A nanobody against the KEOPS complex Pcc1-like subunit from Ignisphaera aggregans

The nanobody covered a largely helical face of the Ignisphaera aggregans Pcc1-like subunit, together with an adjoining strand and part of the C-terminal tail. This surface mixed aromatic and aliphatic side chains with charged ones. All structures and binding outcomes described here were computed, not measured.

Target sequence: MSYKDYQVEITLCYENEYEKLLLNIIEKSLKAEAINPINSTRAKIELTKIEKCLKIYEEADSLSHIRAITNSYLYLIYTIQKTIDTINNIKQH

Starting nanobody: QVQLVESGGGLVQVGGSLRLSCVVSGSSFSIYPVGWYRQAPGKRREMVADILSDGPAPYAGSVKGRFTISRDNAKKTSYLQMNNVKPEDTGVYYCRLFSLSSYWGQGTQVTVSS

The predicted pose of the binder on its target:
Amino acid sequence: MSYKDYQVEITLCYENEYEKLLLNIIEKSLKAEAINPINSTRAKIELTKIEKCLKIYEEADSLSHIRAITNSYLYLIYTIQKTIDTINNIKQH
Amino acid sequence: QVQLVESGGGLVQVGGSLRLSCVVSGSSFSIYPVGWYRQAPGKRREMVADILSDGPAPYAGSVKGRFTISRDNAKKTSYLQMNNVKPEDTGVYYCRLFSLSSYWGQGTQVTVSS
Repeated sequence: MSYKDYQVEITLCYENEYEKLLLNIIEKSLKAEAINPINSTRAKIELTKIEKCLKIYEEADSLSHIRAITNSYLYLIYTIQKTIDTINNIKQH
Repeated sequence: QVQLVESGGGLVQVGGSLRLSCVVSGSSFSIYPVGWYRQAPGKRREMVADILSDGPAPYAGSVKGRFTISRDNAKKTSYLQMNNVKPEDTGVYYCRLFSLSSYWGQGTQVTVSS
């Protein structure tokens, strides 16, 4: 029997040193988000590191809840990449 | 393999319009942000516009009000509608898919002539 009707799994795998560093930043940021109430009985978030991959497993009791969690994570990843863009533009070389 | 293919570039007169397309294959599309970037000769690549799946669509100040970014998730395609083009819009336009890192297309040339 399941109390969670909606599930999403996102898998992010690095292939080089740059992506490895980026994935570590993403993992730390997602762990900070997972302290929020979204880890209640209405939602479950699991982060699993296997080899070169981070698996982000989500389940929730509604479509709107699972969408909110997923969008929050993807927006966080986007903002990290935009921050790195700004740093790279400053360094130029 | 993830591939991004831009099209629609070419010669356009000052004040004219042009529509660029970016078709993405080999990856999920609908959940990832897409962006358009440009590079003029001798200059660094600069952001033109990004579009998130359900969030904001930020624009560079120099194109705001003239360019519109959009996406069609069913076709895995992003569009950049360029209106009232100016000489400074000349450059190679690249689309970008925001995944763990970024995937880039090979670019499409836009040349604005007087």

Residues are numbered sequentially along each chain, not by an antibody scheme. In the starting model, the binder's Pro33 (CDR1), Asp50 and Leu52 (CDR2), and Phe98 (CDR3) surrounded target Tyr78. The binder's Tyr37 and Asp50 engaged target Lys82, while the tip of CDR3 reached the target's strand and neighbouring helix. Each variant was made from, and compared with, the best design so far.

(1) D50P/S99T was predicted to bind worse. The binder's Asp50 had rested against target Tyr78, hydrogen-bonded to it and formed a salt bridge with Lys82, while the backbone of binder Ser99 had bonded to target Gln81. The variant sat differently, with Pro50 against target Ile25 and Thr99 grazing target Ser29 and Glu33. Proline cannot replace a carboxylate's bonds, but neither swap was isolated.

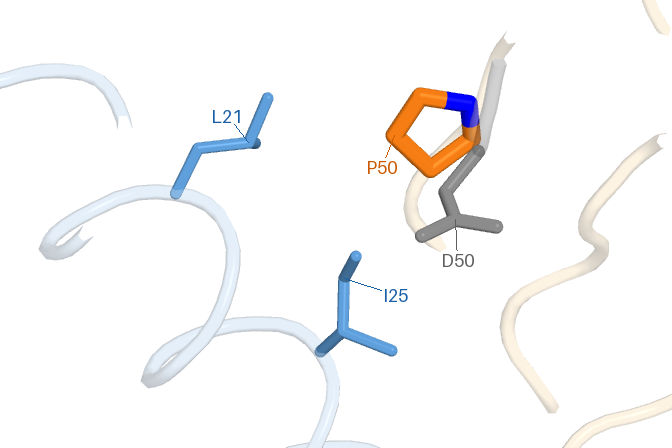
D50P near target Leu21 and Ile25, with the old binder laid onto the new pose (old side chain gray, new one orange, target residues blue). Only one of the repeated predictions is pictured each time, with dashes for its possible hydrogen bonds; the discussion ignores those that don't recur across predictions.

(2) With D50Y, predicted affinity was far lower, and the binder could not be placed reliably. Tyrosine can form hydrogen bonds, but it is bulky and lacks the charge that had paired with target Lys82.

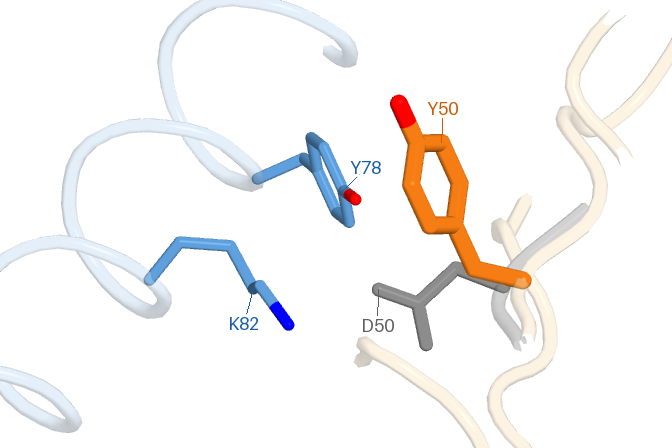
D50Y laid onto the earlier pose, beside target Tyr78 and Lys82.

(3) D50W made the modelled interaction much weaker, leaving no dependable pose. An indole might in principle stack with target Tyr78, but that apparently could not replace the compact aspartate and its salt bridge.

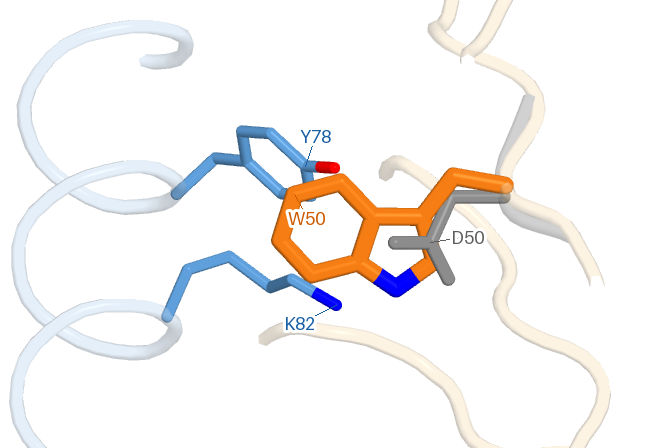
D50W with target Tyr78 and Lys82, overlaid on the earlier pose.

(4) S101N, in CDR3, was predicted to be neutral. Like serine, asparagine touched and hydrogen-bonded to target Glu19, and it added a bond to the backbone of target Cys13. Binder Arg96 also no longer lay close to the like-charged target Lys82. Neither change brought a net gain, so Ser101 stayed.

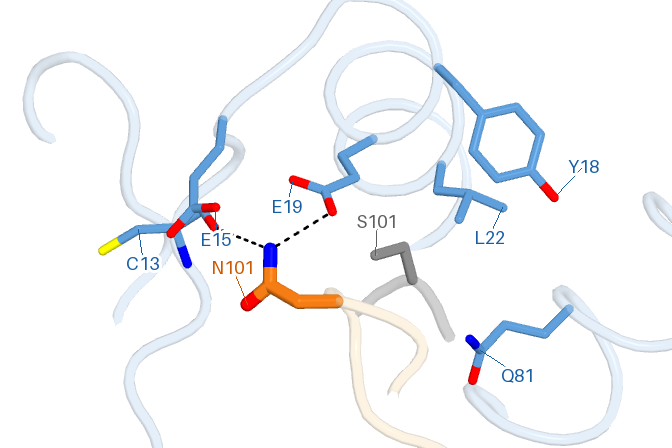
S101N among target Cys13, Tyr18, Glu19 and Leu22.

(5) D50G/L100A was predicted to bind far worse, and its placement was uncertain. Leu100, in the binder's CDR3, had nestled among target Leu12, Cys13, Tyr14, Leu22 and Leu23. Alanine would fill little of this hydrophobic patch, and glycine would forfeit the bonds of Asp50; either loss could have been responsible.

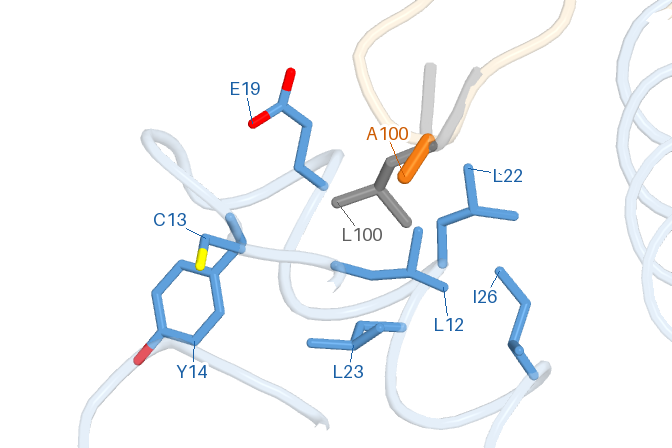
L100A laid onto the earlier pose, facing target Leu12, Cys13, Tyr14, Leu22 and Leu23.

(6) For R96H, predicted affinity was much lower, with no convincing pose. Arg96 of CDR3 had formed a salt bridge with target Asp85, despite lying near the target's positive Lys82. Histidine is shorter and mostly uncharged, so it probably could not maintain that bridge.

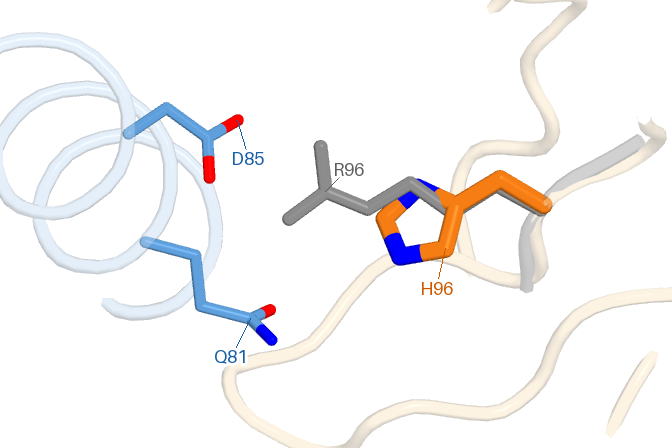
R96H near target Gln81 and Asp85, shown on the earlier pose.

(7) F98R was predicted to be strongly deleterious, and the model found no trustworthy placement. The binder's phenyl ring had lain against target Tyr78, Gln81 and Lys82. Arginine would replace this flat, nonpolar surface with a flexible chain and put a positive charge beside the lysine.

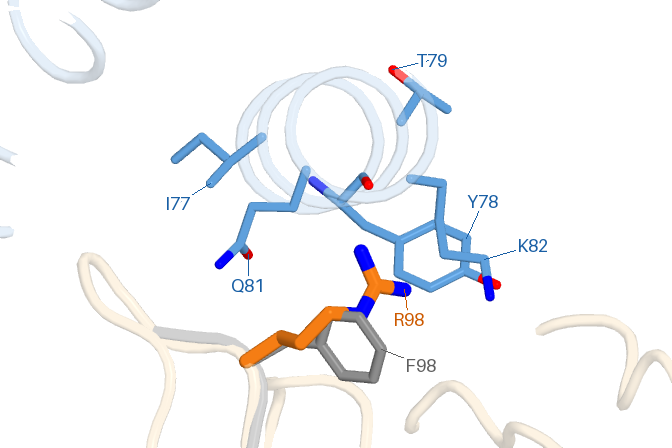
F98R on the earlier pose, with target Tyr78, Gln81 and Lys82.

(8) The modelled interaction became far weaker with F98S/L100I, which gave no reliable pose. Serine removed the ring that had covered target Tyr78, whereas isoleucine kept the size and hydrophobicity of leucine. The lost ring was the likelier cause, though this pair alone could not show it.

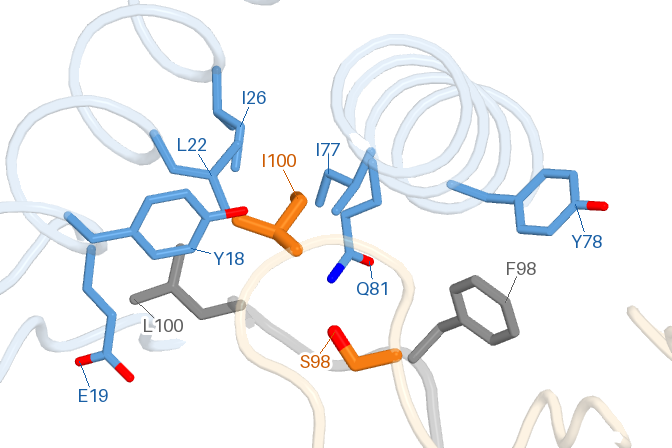
F98S/L100I overlaid on the earlier pose, near target Leu22, Ile26, Tyr78 and Gln81.

(9) P33R/F98A was predicted to bind much worse, and its orientation was unresolved. Both of the binder's original residues had pressed against target Tyr78. A long, charged residue on one side and a small one on the other plausibly disrupted that nonpolar enclosure.

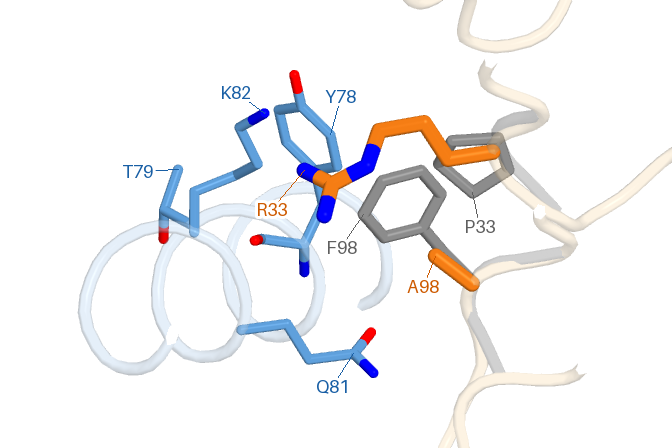
P33R/F98A laid onto the earlier pose, around target Tyr78, Gln81 and Lys82.

(10) D50S gave far lower predicted affinity and no credible pose. Serine is small and polar, so crowding was an unlikely explanation. The result pointed instead to the missing carboxylate, which had served both target Tyr78 and Lys82.

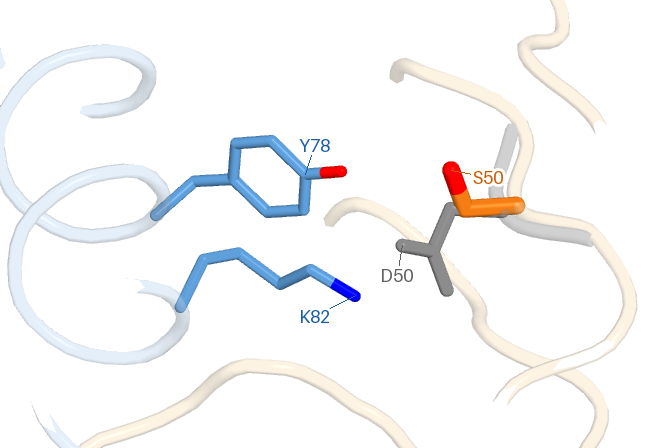
D50S beside target Tyr78 and Lys82, in the earlier pose.

(11) With D50E/F98H, the modelled interaction was weaker and the pose shifted. Glutamate kept the contacts of aspartate with target Tyr78 and Lys82. His98 still touched target Tyr78 and hydrogen-bonded to Gln81, but no longer lay against Lys82. Binder Arg44 lost its bond to the backbone of target Asn89, although binder Arg96 was relieved of its closeness to Lys82. Either the longer acid or the more polar ring could have cost the fit.

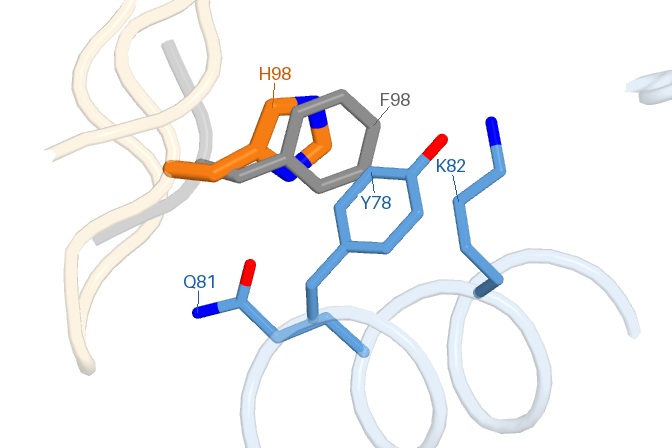
F98H with target Tyr78, Gln81 and Lys82.

(12) D50Q was predicted to be highly deleterious, and the binder's position became uncertain. Glutamine resembles glutamate without the charge. Since Glu50 had preserved the bonds to target Tyr78 and Lys82, the comparison suggested that this position needed an acid.

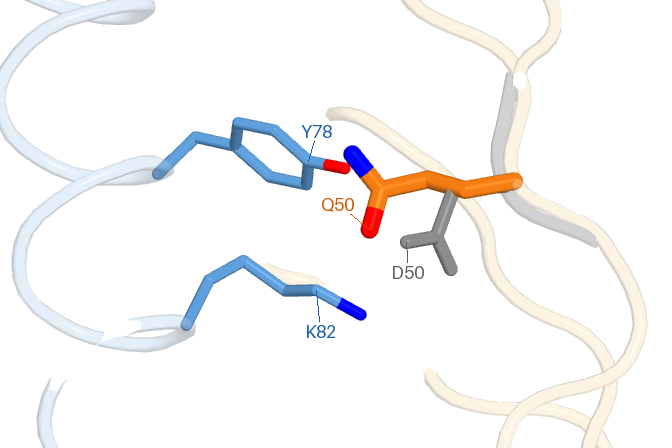
D50Q superposed on the earlier pose, next to target Tyr78 and Lys82.

(13) P58H, in CDR2, was predicted to bind far worse, without a dependable pose. The proline had only brushed target Tyr78, so its contacts did not explain the loss. Its rigidity may have helped shape the binder near Asp50.

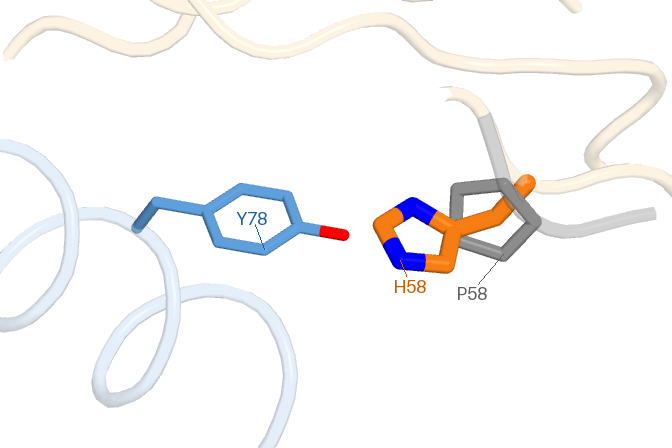
P58H and target Tyr78.

(14) Y32F/L100I was predicted to bind better and became the best design so far. In CDR1, Tyr32 had made no consistent contact, whereas Phe32 met target Leu12 and Leu74. Ile100 kept most of the hydrophobic patch, giving up target Tyr14, and its backbone hydrogen-bonded to target Gln81. The framework also engaged the target's tail: binder Tyr37 touched Ile90, binder Arg44 touched Lys91, and binder Arg45 formed a backbone-to-backbone bond with Lys91. Arg44 lost its bond to the backbone of target Asn89, and binder Arg96 was no longer close to target Lys82. Both swaps were carried forward, their separate contributions as yet unknown.

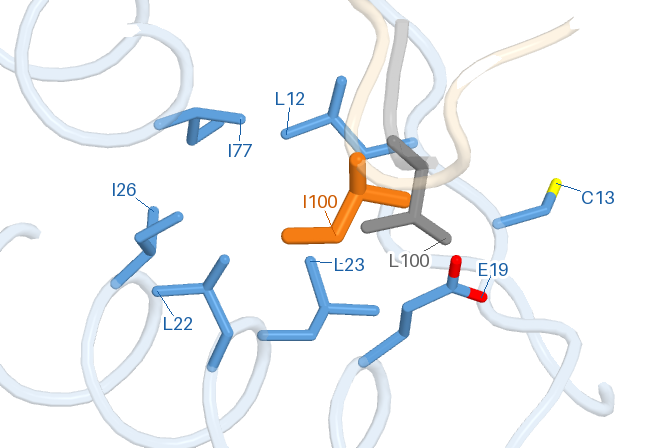
L100I among target Leu12, Cys13, Leu22 and Leu23.

(15) P33W/S101Y made the modelled interaction far weaker, and no pose was well supported. Binder Pro33 had rested on target Tyr78, while binder Ser101 had touched target Glu15 and hydrogen-bonded to Glu19 and the Cys13 backbone. Large aromatic rings may have crowded either site.

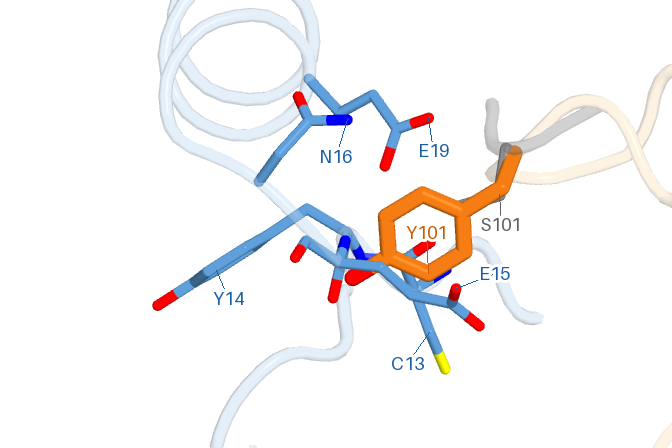
S101Y laid onto the earlier pose, near target Cys13, Glu15 and Glu19.

(16) Predicted affinity was much lower for F32L/P33E, whose placement was unreliable. Leucine removed the ring that had met target Leu12 and Leu74, and glutamate put a charge where proline had offered target Tyr78 a nonpolar surface. The two effects could not be separated.

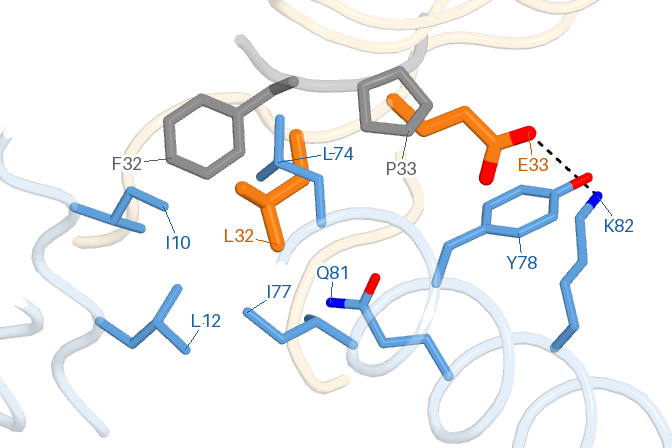
F32L/P33E with target Leu12, Leu74 and Tyr78.

(17) F98N was predicted to bind far worse and yielded no convincing pose. A small amide presumably could not cover target Tyr78, Gln81 and Lys82 as the ring had. Of the replacements tried here, only the aromatic histidine had retained a pose on this site.

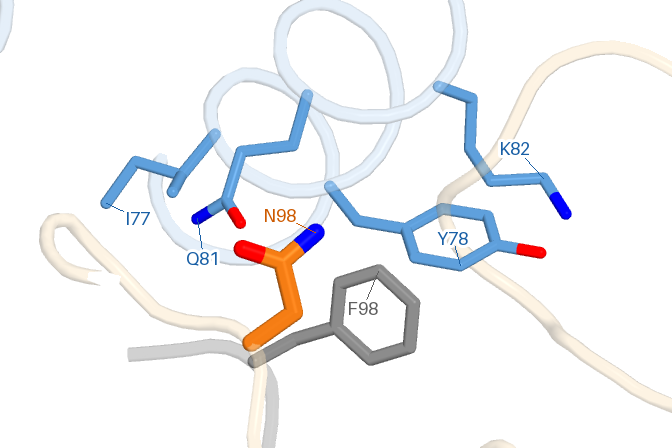
F98N on the earlier pose, facing target Tyr78, Gln81 and Lys82.

(18) F32Y left predicted affinity about the same. The restored tyrosine touched target Leu74 but not Leu12. Because this variant differed from the start only by L100I, that swap appeared to account for most of the gain in variant 14, perhaps because isoleucine's branching seated CDR3 more favorably. Phe32 was retained.

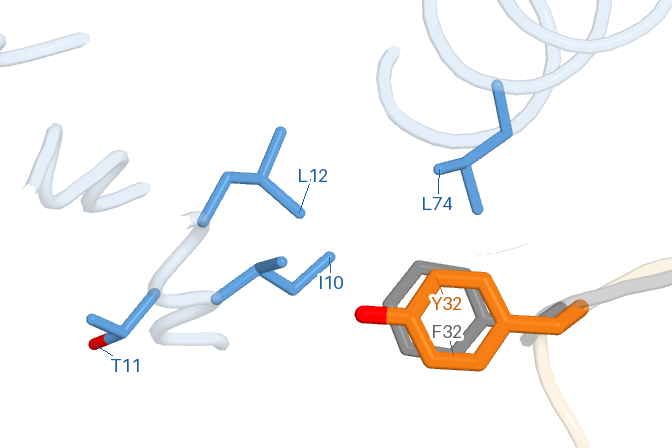
F32Y near target Ile10, Leu12 and Leu74.

(19) P33V was predicted to be beneficial and was carried forward. Valine lay against target Tyr78 just as proline had, so the contacts did not explain the gain. It may have kept a compact nonpolar surface while freeing the CDR1 backbone.

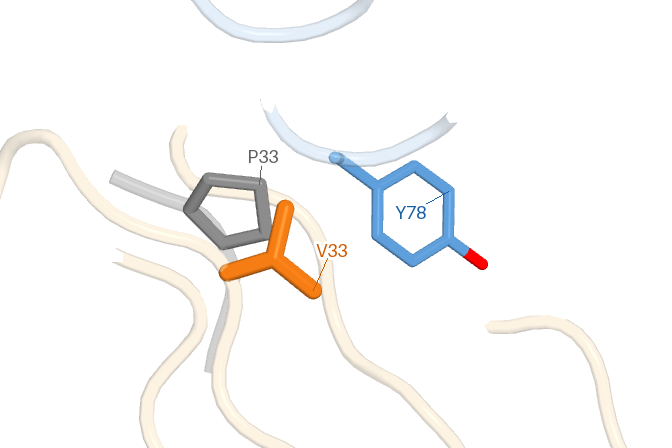
P33V against target Tyr78.

The best design overall carried Y32F/P33V/L100I. It was predicted to bind far better than the start, although its modelled interface was only moderately confident.

Final nanobody: QVQLVESGGGLVQVGGSLRLSCVVSGSSFSIFVVGWYRQAPGKRREMVADILSDGPAPYAGSVKGRFTISRDNAKKTSYLQMNNVKPEDTGVYYCRLFSISSYWGQGTQVTVSS

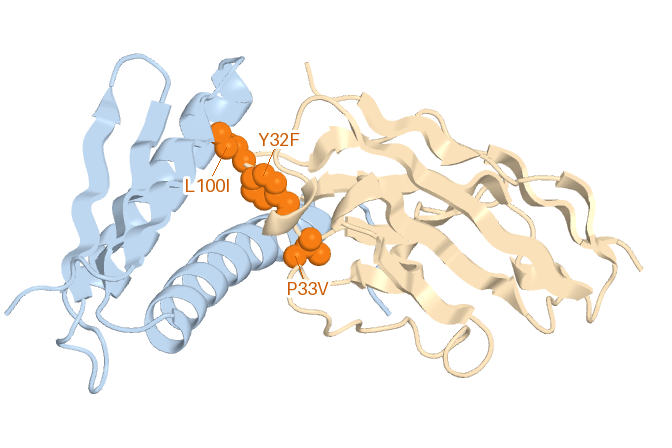
The final complex, with the target pale blue, the binder pale orange and side chains that differ from the start as orange spheres.

The predictions favored a binder built around target Tyr78, Lys82 and Asp85. That meant aspartate at binder position 50 to bond with the tyrosine and lysine, phenylalanine at 98 to cover them, and arginine at 96 to pair with Asp85. A compact nonpolar residue at 33, preferably valine, completed the enclosure of Tyr78. The target's patch of Leu12, Leu22 and Leu23 was best served by isoleucine at binder position 100. There was some latitude at binder position 32, where phenylalanine or tyrosine met target Leu74, and at 101, where serine or asparagine bonded to target Glu19. In the final model, framework residues 44 to 47 also ran along the target's tail, though they were never varied.

The predictions disfavored uncharged residues at binder position 50, nonaromatic ones at 98, and histidine in place of Arg96 or Pro58. Bulky or charged residues at 33 and tyrosine at 101 also looked best avoided, with the caveat that they were tried only alongside other swaps.